# Mutating a minibinder against an NYN domain protein

The target was an NYN domain-containing protein from an Anaerolineae bacterium.

Target sequence: MAKSLYIFVDDSNLVGLCRQKNKNLDWIRLRDFIVDSSEGDDLKEMIIYVGMPPMIGSLTEKREGKERYAHWLRSQGFLVVTHNGSPTPPDTFTANVDILMALSCFEISTRNQPDVVVLVTSDGDFAPLPLFLRNYGIKTELAAMESAVGTSLKDSVNQMIDLEPFIDSLDELN

Starting binder sequence: SLREEIREIFEIFRERFGDSGDGGLGLWLLRLYVKRLRRRAEEGDLDDEEVREKLREIREIVEKPGDSREEVLEKLRRLR

Predicted complex (target, then binder):
């Protein structure tokens, strides 16, 4: 019987890792890589949590760009959940998606009861979430660069999907 | 003190909604938010008064009579 799969992605955490390695993230190739590596084989949703610049004059171009980015992701079949951020002078913003992602992941997973959940994050603060999901009988996998993940998060999941070979295969930003 | 205010918020939550071993989801999510708040303060994103204001907001959410655990968590999710 097919094993249902949900994938939950912290956009900025993953994009930040790719940028650090001068790589251009390919979302379609990421999806295919995770599905090919996961114990789950029936992808129900891939959900991407995106922090949005606030709607203020100095951040208008950044906001418009992020809106086009989110629109493009949706057009490719991804479910995009946004969280409006707050200004951080001089010309940037802060959007904390951690709480949103944790609550959304737990709520969706306990409601839909997938066989497998994949978390795409390196943030060690997420370590308790896999333990809650496993207590509901949900197998939890972590997709991240193994070198970027602390032991507590790594130990909390049933399996790791190492993203290093995928990220290394990506095209350079320029 | 800031530490005492944080402890009181957690005690109020625990008294109202319980503690389910080491994995109380609500307590963990509250800890995550407070930890992020402290990090913002350490990075200079918030000054001391802004931190206290956000803690008061959290306390009001957690203390509100009649709200369920789920309603409290939803309000916390919407905090900036």
């Amino acid at each position: 019987m097919a094993k249902s799969l949900y994938i939950f992605v912290d956009d900025s955490n993953l994009v930040g890792l790719c940028r650090q390695k001068n790589k251009n993230l390919d979302w379609i190739r990421l999806r295919d890589f995770i599905v090919d590596s996961s114990e789950g084989d029936d992808l129900k949703e891939m959900i991407i949590y995106v922090g949005m610049p606030p709607m203020i004059g100095s951040l208008t171009e950044k906001r418009e760009g992020k809106e086009r980015y989110a629109h493009w992701l949706r057009s490719q079949g991804f479910l995009v959940v946004t969280h409006n951020g707050s200004p951080t002078p001089p010309d940037t913003f802060t959007a904390n998606v951690d709480i949103l992602m944790a609550l959304s992941c737990f709520e969706i997973s306990t409601r839909n009861q997938p066989d497998v959940v994949v978390l795409v994050t390196s943030d060690g603060d997420f370590a308790p979430l896999p333990l809650f999901l496993r207590n509901y009988g949900i197998k939890t996998e972590l997709a991240a660069m193994e070198s970027a993940v602390g032991t507590s998060l790594k130990d909390s999941v049933n399996q790791m999907i190492d993203l290093e070979p995928f990220i290394d295969s990506l095209d350079e930003l320029n | 003190s800031l530490r005492e205010e944080i402890r009181e918020i957690f005690e109020i939550f625990r008294e109202r909604f319980g503690d389910s071993g080491d994995g109380g989801l609500g307590l963990w999510l509250l800890r995550l938010y407070v930890k992020r708040l402290r990090r913002r303060a350490e990075e200079g994103d918030l000054d001391d008064e802004e931190v206290r204001e956000k803690l008061r907001e959290i306390r009001e959410i957690v203390e509100k009579p009649g709200d369920s655990r789920e309603e409290v968590l939803e309000k916390l999710r919407r905090l900036r």

All structures and binding effects described here were computed, and only experiments could confirm them.

1. R80->N made a far better predicted binder than the starting design, which could not be placed reliably on the target. The new asparagine, at the binder's C-terminus, hydrogen-bonded to target H83 and S86 and to the backbone of target N84 and N96, while resting against G85. A short amide can both donate and accept hydrogen bonds, which probably suited this polar site. This mutant became the parent sequence.

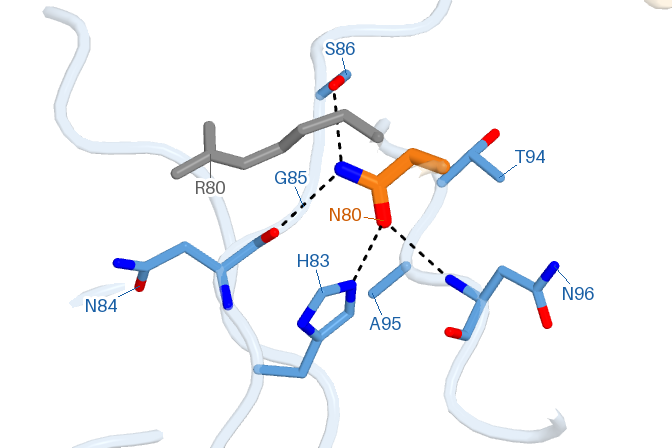
R80->N near target H83, N84, S86 and N96, with the old side chain in gray, the new one in orange and target residues in blue. Dashes in these pictures mark polar contacts in a single prediction; the text follows the consensus of the predictions, so the two can differ.

2. R77->E, in binder helix 4, gave a far poorer predicted binder and was discarded. Both side chains lay against target L100 and L103, but arginine's longer hydrocarbon stem may have covered these leucines better, and glutamate added negative charge to an already acidic interface. Elsewhere, binder N80 lost its hydrogen bond to target H83.

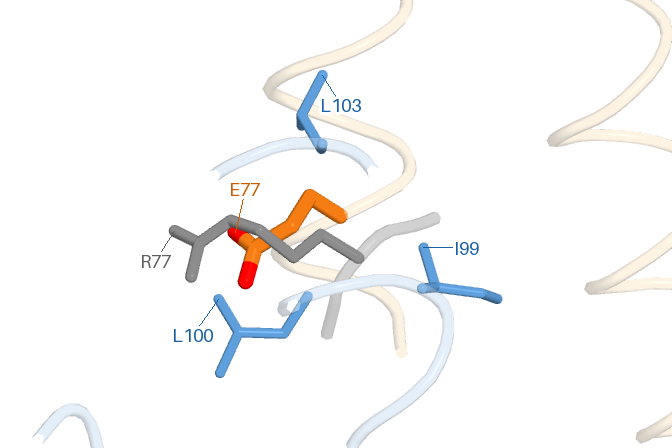
R77->E beside target I99, L100 and L103.

3. With W28->Y in helix 2, the mutant was a poorer predicted binder, so tryptophan stayed. Tyrosine preserved the contacts with target A102, P128 and F132 and the hydrogen bond to the D125 backbone, but no longer reached F126 or L129. The smaller ring presumably filled this hydrophobic pocket less completely.

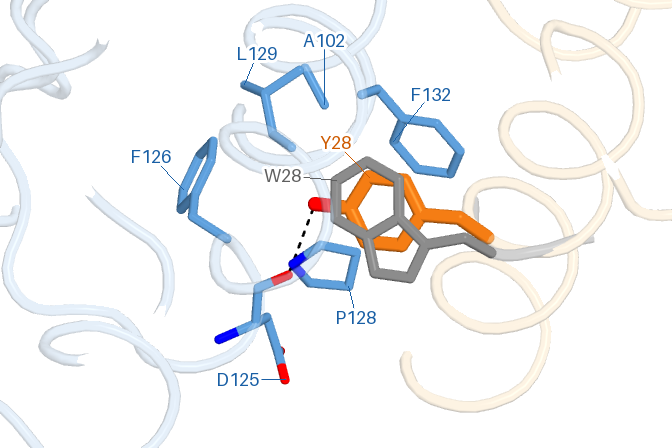
W28->Y among target A102, F126, P128, L129 and F132.

4. R36->K/E74->H was a better predicted binder and became the parent sequence. In helix 2, lysine kept arginine's salt bridges to target D98 and D123, though not to D125. In helix 4, glutamate had made no lasting contact, whereas histidine hydrogen-bonded to target E107. Binder L76 and R77 also gained contact with target I99. Replacing an acid near another acid plausibly helped, but neither mutation was tested alone.

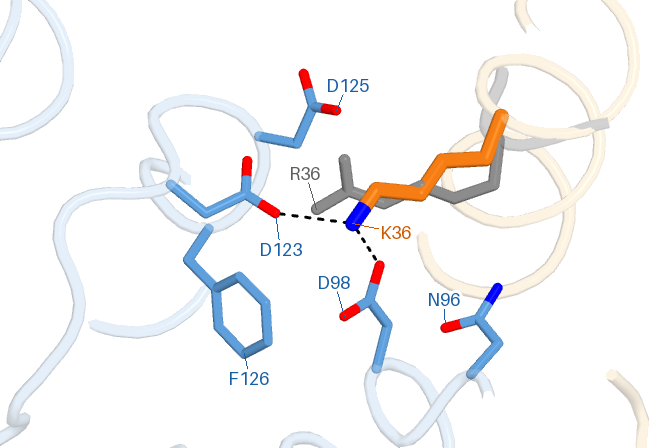
R36->K with target D98, D123 and D125.

5. Y33->F/R78->V produced a far poorer predicted binder and was dropped. Binder position 33, in helix 2, still leaned on target I99, and position 78, in helix 4, still only grazed target H83. These unchanged contacts did not explain so large a decline. Losses elsewhere, including the hydrogen bond from binder D22 to target Y136, could not be traced to either mutation.

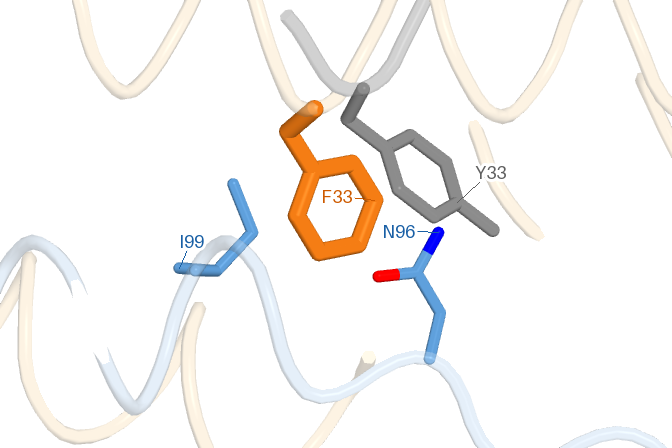
Y33->F next to target N96 and I99.

6. The K36->R/H74->I mutant was a far poorer predicted binder, leaving the parent sequence unchanged. Isoleucine could not replace histidine's hydrogen bond to target E107. Arginine lay against target N96, and the salt bridges to target D98 and D123 disappeared. Because arginine had formed those bridges earlier, their loss probably reflected a shift in the binder's placement more than a flaw in arginine itself.

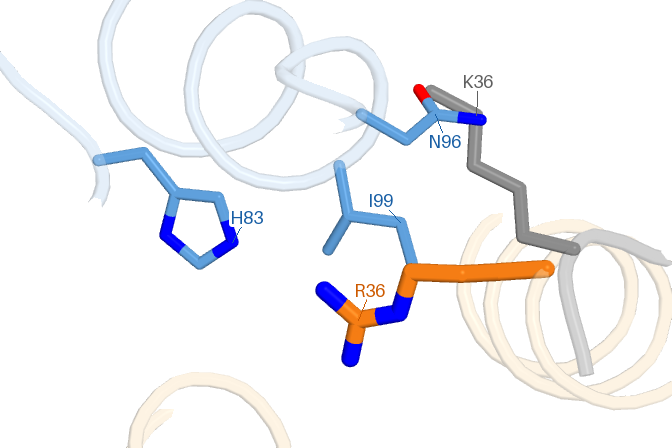
K36->R near target H83, N96 and I99, with the old binder superimposed on the new pose.

7. L25->F/R78->F yielded a better predicted binder, and both mutations were carried forward. In helix 2, leucine had touched target F106 and F132, and the larger phenylalanine reached L103 as well. Binder F78 only brushed target H83, as arginine had, while binder K36 gained a salt bridge to target D125. Fuller packing at position 25 seemed the likelier cause, although the pairing left that unproven.

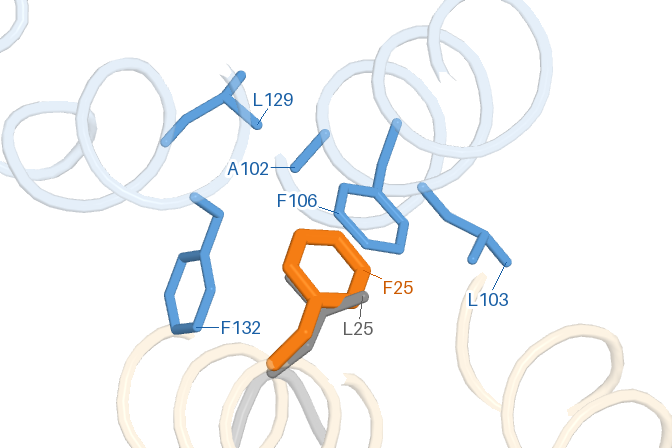
L25->F beside target L103, F106 and F132.

8. Combining K35->N/N80->E made a far poorer predicted binder, and neither mutation was kept. In helix 2, lysine had formed a salt bridge to target D125, whereas asparagine found no stable partner. At the C-terminus, glutamate rested on target N96 without the hydrogen bonds to H83, S86 and the nearby backbone. Either loss could have mattered, as could the binder's more negative charge.

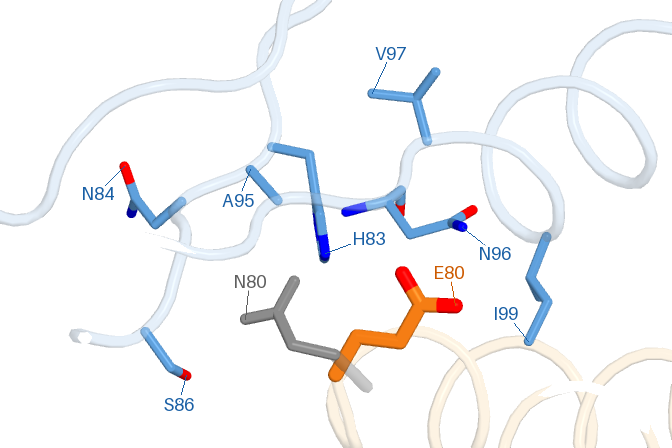
N80->E near target H83, N84, S86 and N96.

9. N80->Q was a poorer predicted binder than the parent sequence and was set aside. Glutamine retained the hydrogen bond to the backbone of target N84 but lost those to H83, S86 and the N96 backbone. Since it carries the same amide on a chain one carbon longer, the result suggested that this site was sensitive to length as well as chemistry.

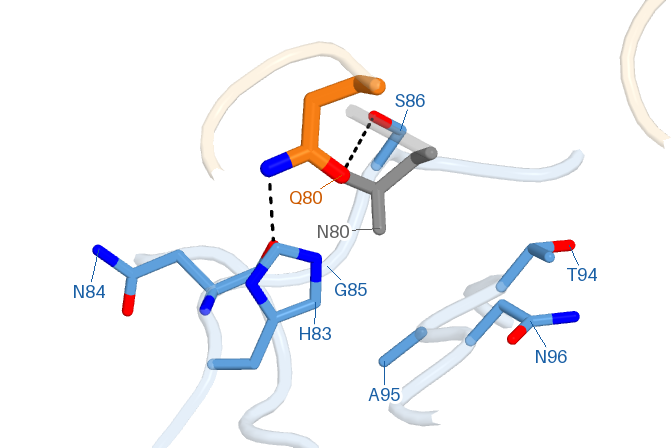
N80->Q with target H83, N84, S86 and N96.

10. K64->D, in a binder loop, left predicted binding about the same and was not adopted. Neither residue made a lasting contact with the target, which probably explained why even a charge reversal was tolerated. The hydrogen bond from binder D22 to target Y136 disappeared at no evident cost.

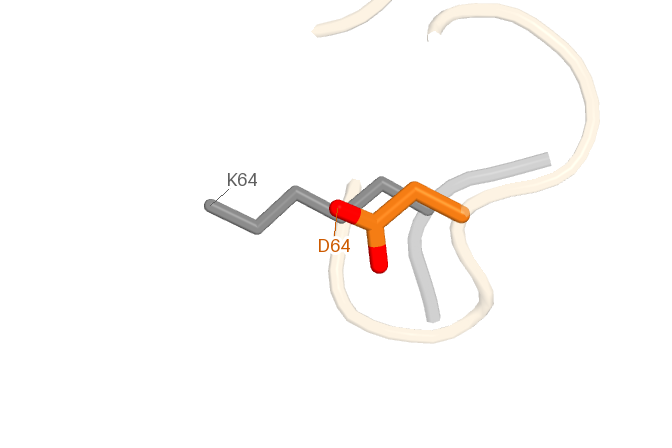
K64->D, with no target residue close enough to be drawn.

11. R40->V, in helix 2, resulted in a poorer predicted binder, so arginine remained. It had only skimmed target T88 and T94, and valine made no steady contact. Binder R77 also lost touch with target I99. These small changes did not clearly explain the outcome, though valine's low preference for helices may have contributed.

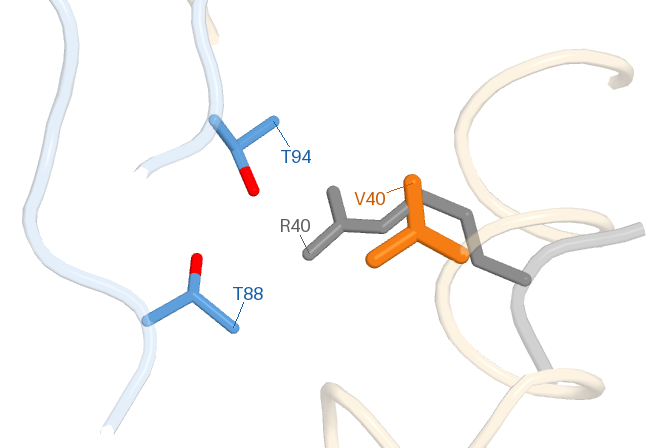
R40->V near target T88 and T94.

12. Y33->L gave a better predicted binder, which became the parent sequence. Leucine sat against target I99, as tyrosine had. Elsewhere, binder K36 gained packing against target D98, and binder F78 settled onto target H83, although the bond from binder D22 to target Y136 was lost. A compact aliphatic side chain may have let neighboring residues fit more closely than an aromatic ring allowed.

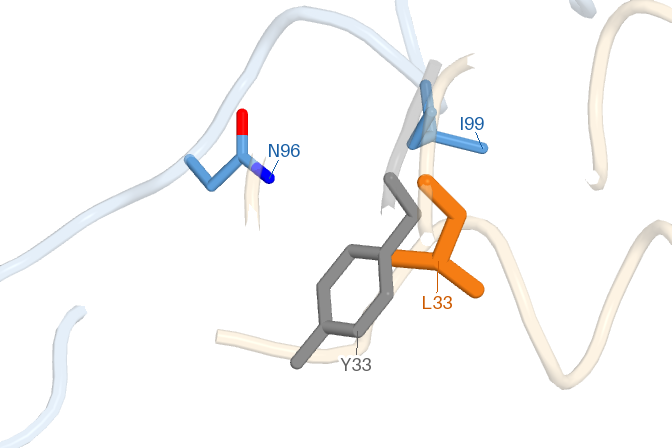
Y33->L next to target N96 and I99.

13. W28->Y/L32->M, both in helix 2, made a comparable predicted binder, and the parent sequence stood. Tyrosine gave up tryptophan's contact with target A102 but hydrogen-bonded to the D125 backbone. Methionine kept leucine's contacts with target I99 and D125 and added D98. W28->Y alone had been unfavorable in mutant 3, so either methionine or the mutations adopted since then may have offset the smaller ring.

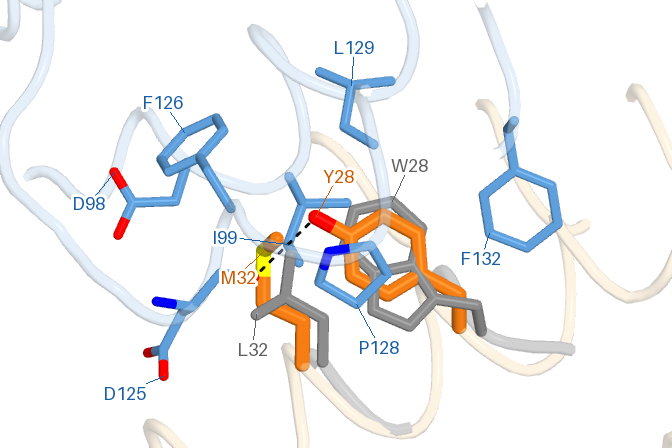
W28->Y/L32->M among target D98, I99, D125, P128, L129 and F132.

14. With F25->M, the design was a far poorer predicted binder, and phenylalanine was retained. Methionine still touched target F106 and F132 but missed L103, just as the original leucine had, and binder F78 lost its packing against target H83. This single mutation supported the inference that a broad, rigid ring suited this hydrophobic patch.

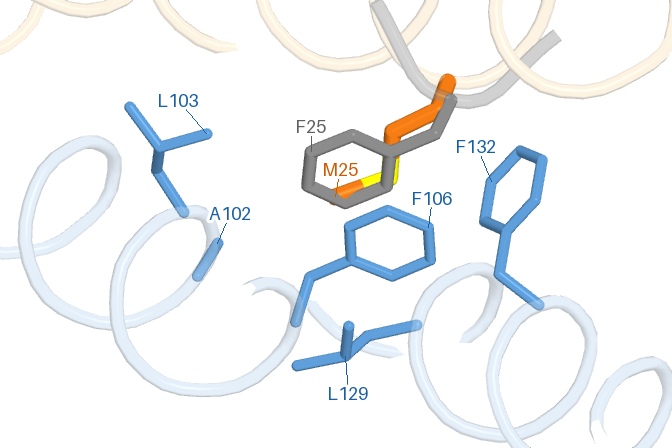
F25->M beside target L103, F106 and F132.

15. L32->M/L79->I was neither a better nor a poorer predicted binder, and it was not carried forward. Methionine added target D98 and F126 to leucine's contacts with I99 and D125. In the binder's C-terminal loop, L79 had lightly touched target H83 and N96, and isoleucine grazed only N96, suggesting a peripheral position.

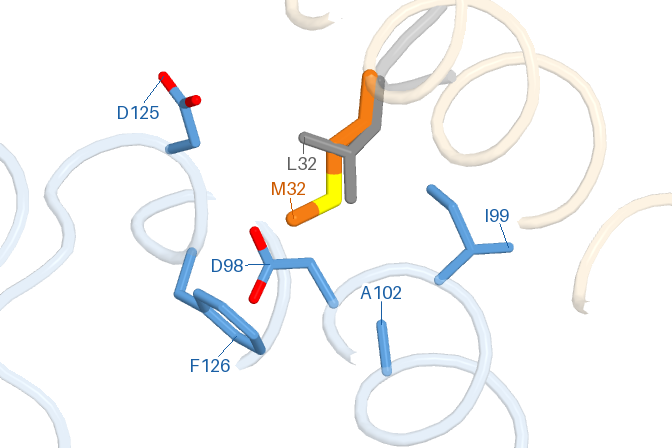
L32->M, from the paired mutant, with target D98, I99, D125 and F126.

16. L32->M alone was about as good a predicted binder as the parent sequence, which stayed in place. Methionine again reached target D98 and F126 in addition to I99 and D125. The wider contact brought no clear benefit, perhaps because holding a flexible side chain still has a cost of its own.

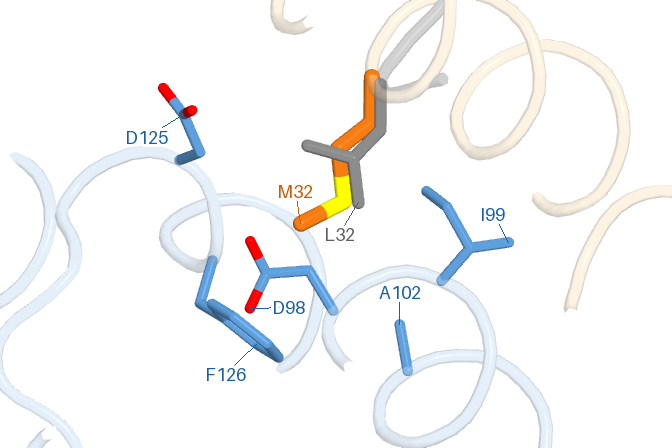
L32->M alone, with target D98, I99, D125 and F126.

The best design overall was mutant 12, which carried L25->F/Y33->L/R36->K/E74->H/R78->F/R80->N. It was a far better predicted binder than the starting design, and its interface was modelled with confidence.

Final binder sequence: SLREEIREIFEIFRERFGDSGDGGFGLWLLRLLVKKLRRRAEEGDLDDEEVREKLREIREIVEKPGDSREEVLHKLRFLN

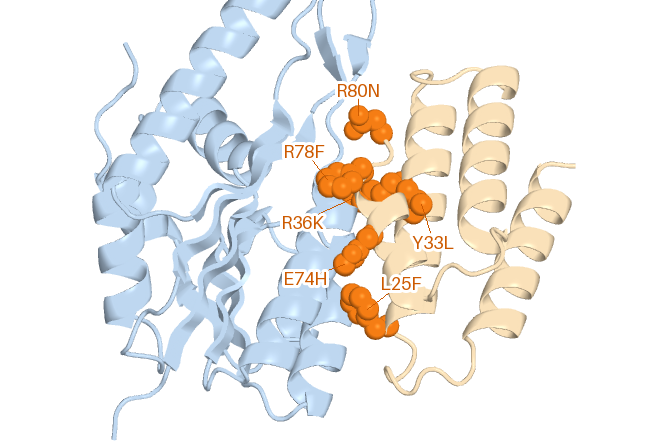
The whole final complex, with the target in pale blue, the binder in pale orange and the side chains that differ from the start as orange spheres.

Against this target, the predictions favored a hydrophobic face on binder helix 2. Large aromatics suited positions 25 and 28, with phenylalanine against target L103, F106 and F132, and tryptophan against target A102, P128, L129 and F132. Binder leucines 29, 32 and 33 gathered around target I99, with leucine preferred to tyrosine at 33 and methionine tolerated at 32. Further along the helix, positive side chains met the target's acidic patch: binder K35, K36 and R39 paired with target D125, and K36 also reached target D98 and D123.

On binder helix 4, L73 and the long side chain of R77 covered target L103, with R77 extending to target I99 and L100. Binder H74 hydrogen-bonded to target E107 and binder F78 lay against target H83, although neither was tested alone. At the C-terminus, the predictions favored the short amide of asparagine at position 80, bonded to target H83, S86 and the neighboring backbone.

The predictions disfavored methionine at binder position 25, valine at 40, glutamate at 77 and the longer side chains tried at 80. Tyrosine at 28 was at best neutral. Mutants that lost the salt bridges from 35 or 36 also fared much worse, though each carried a second mutation.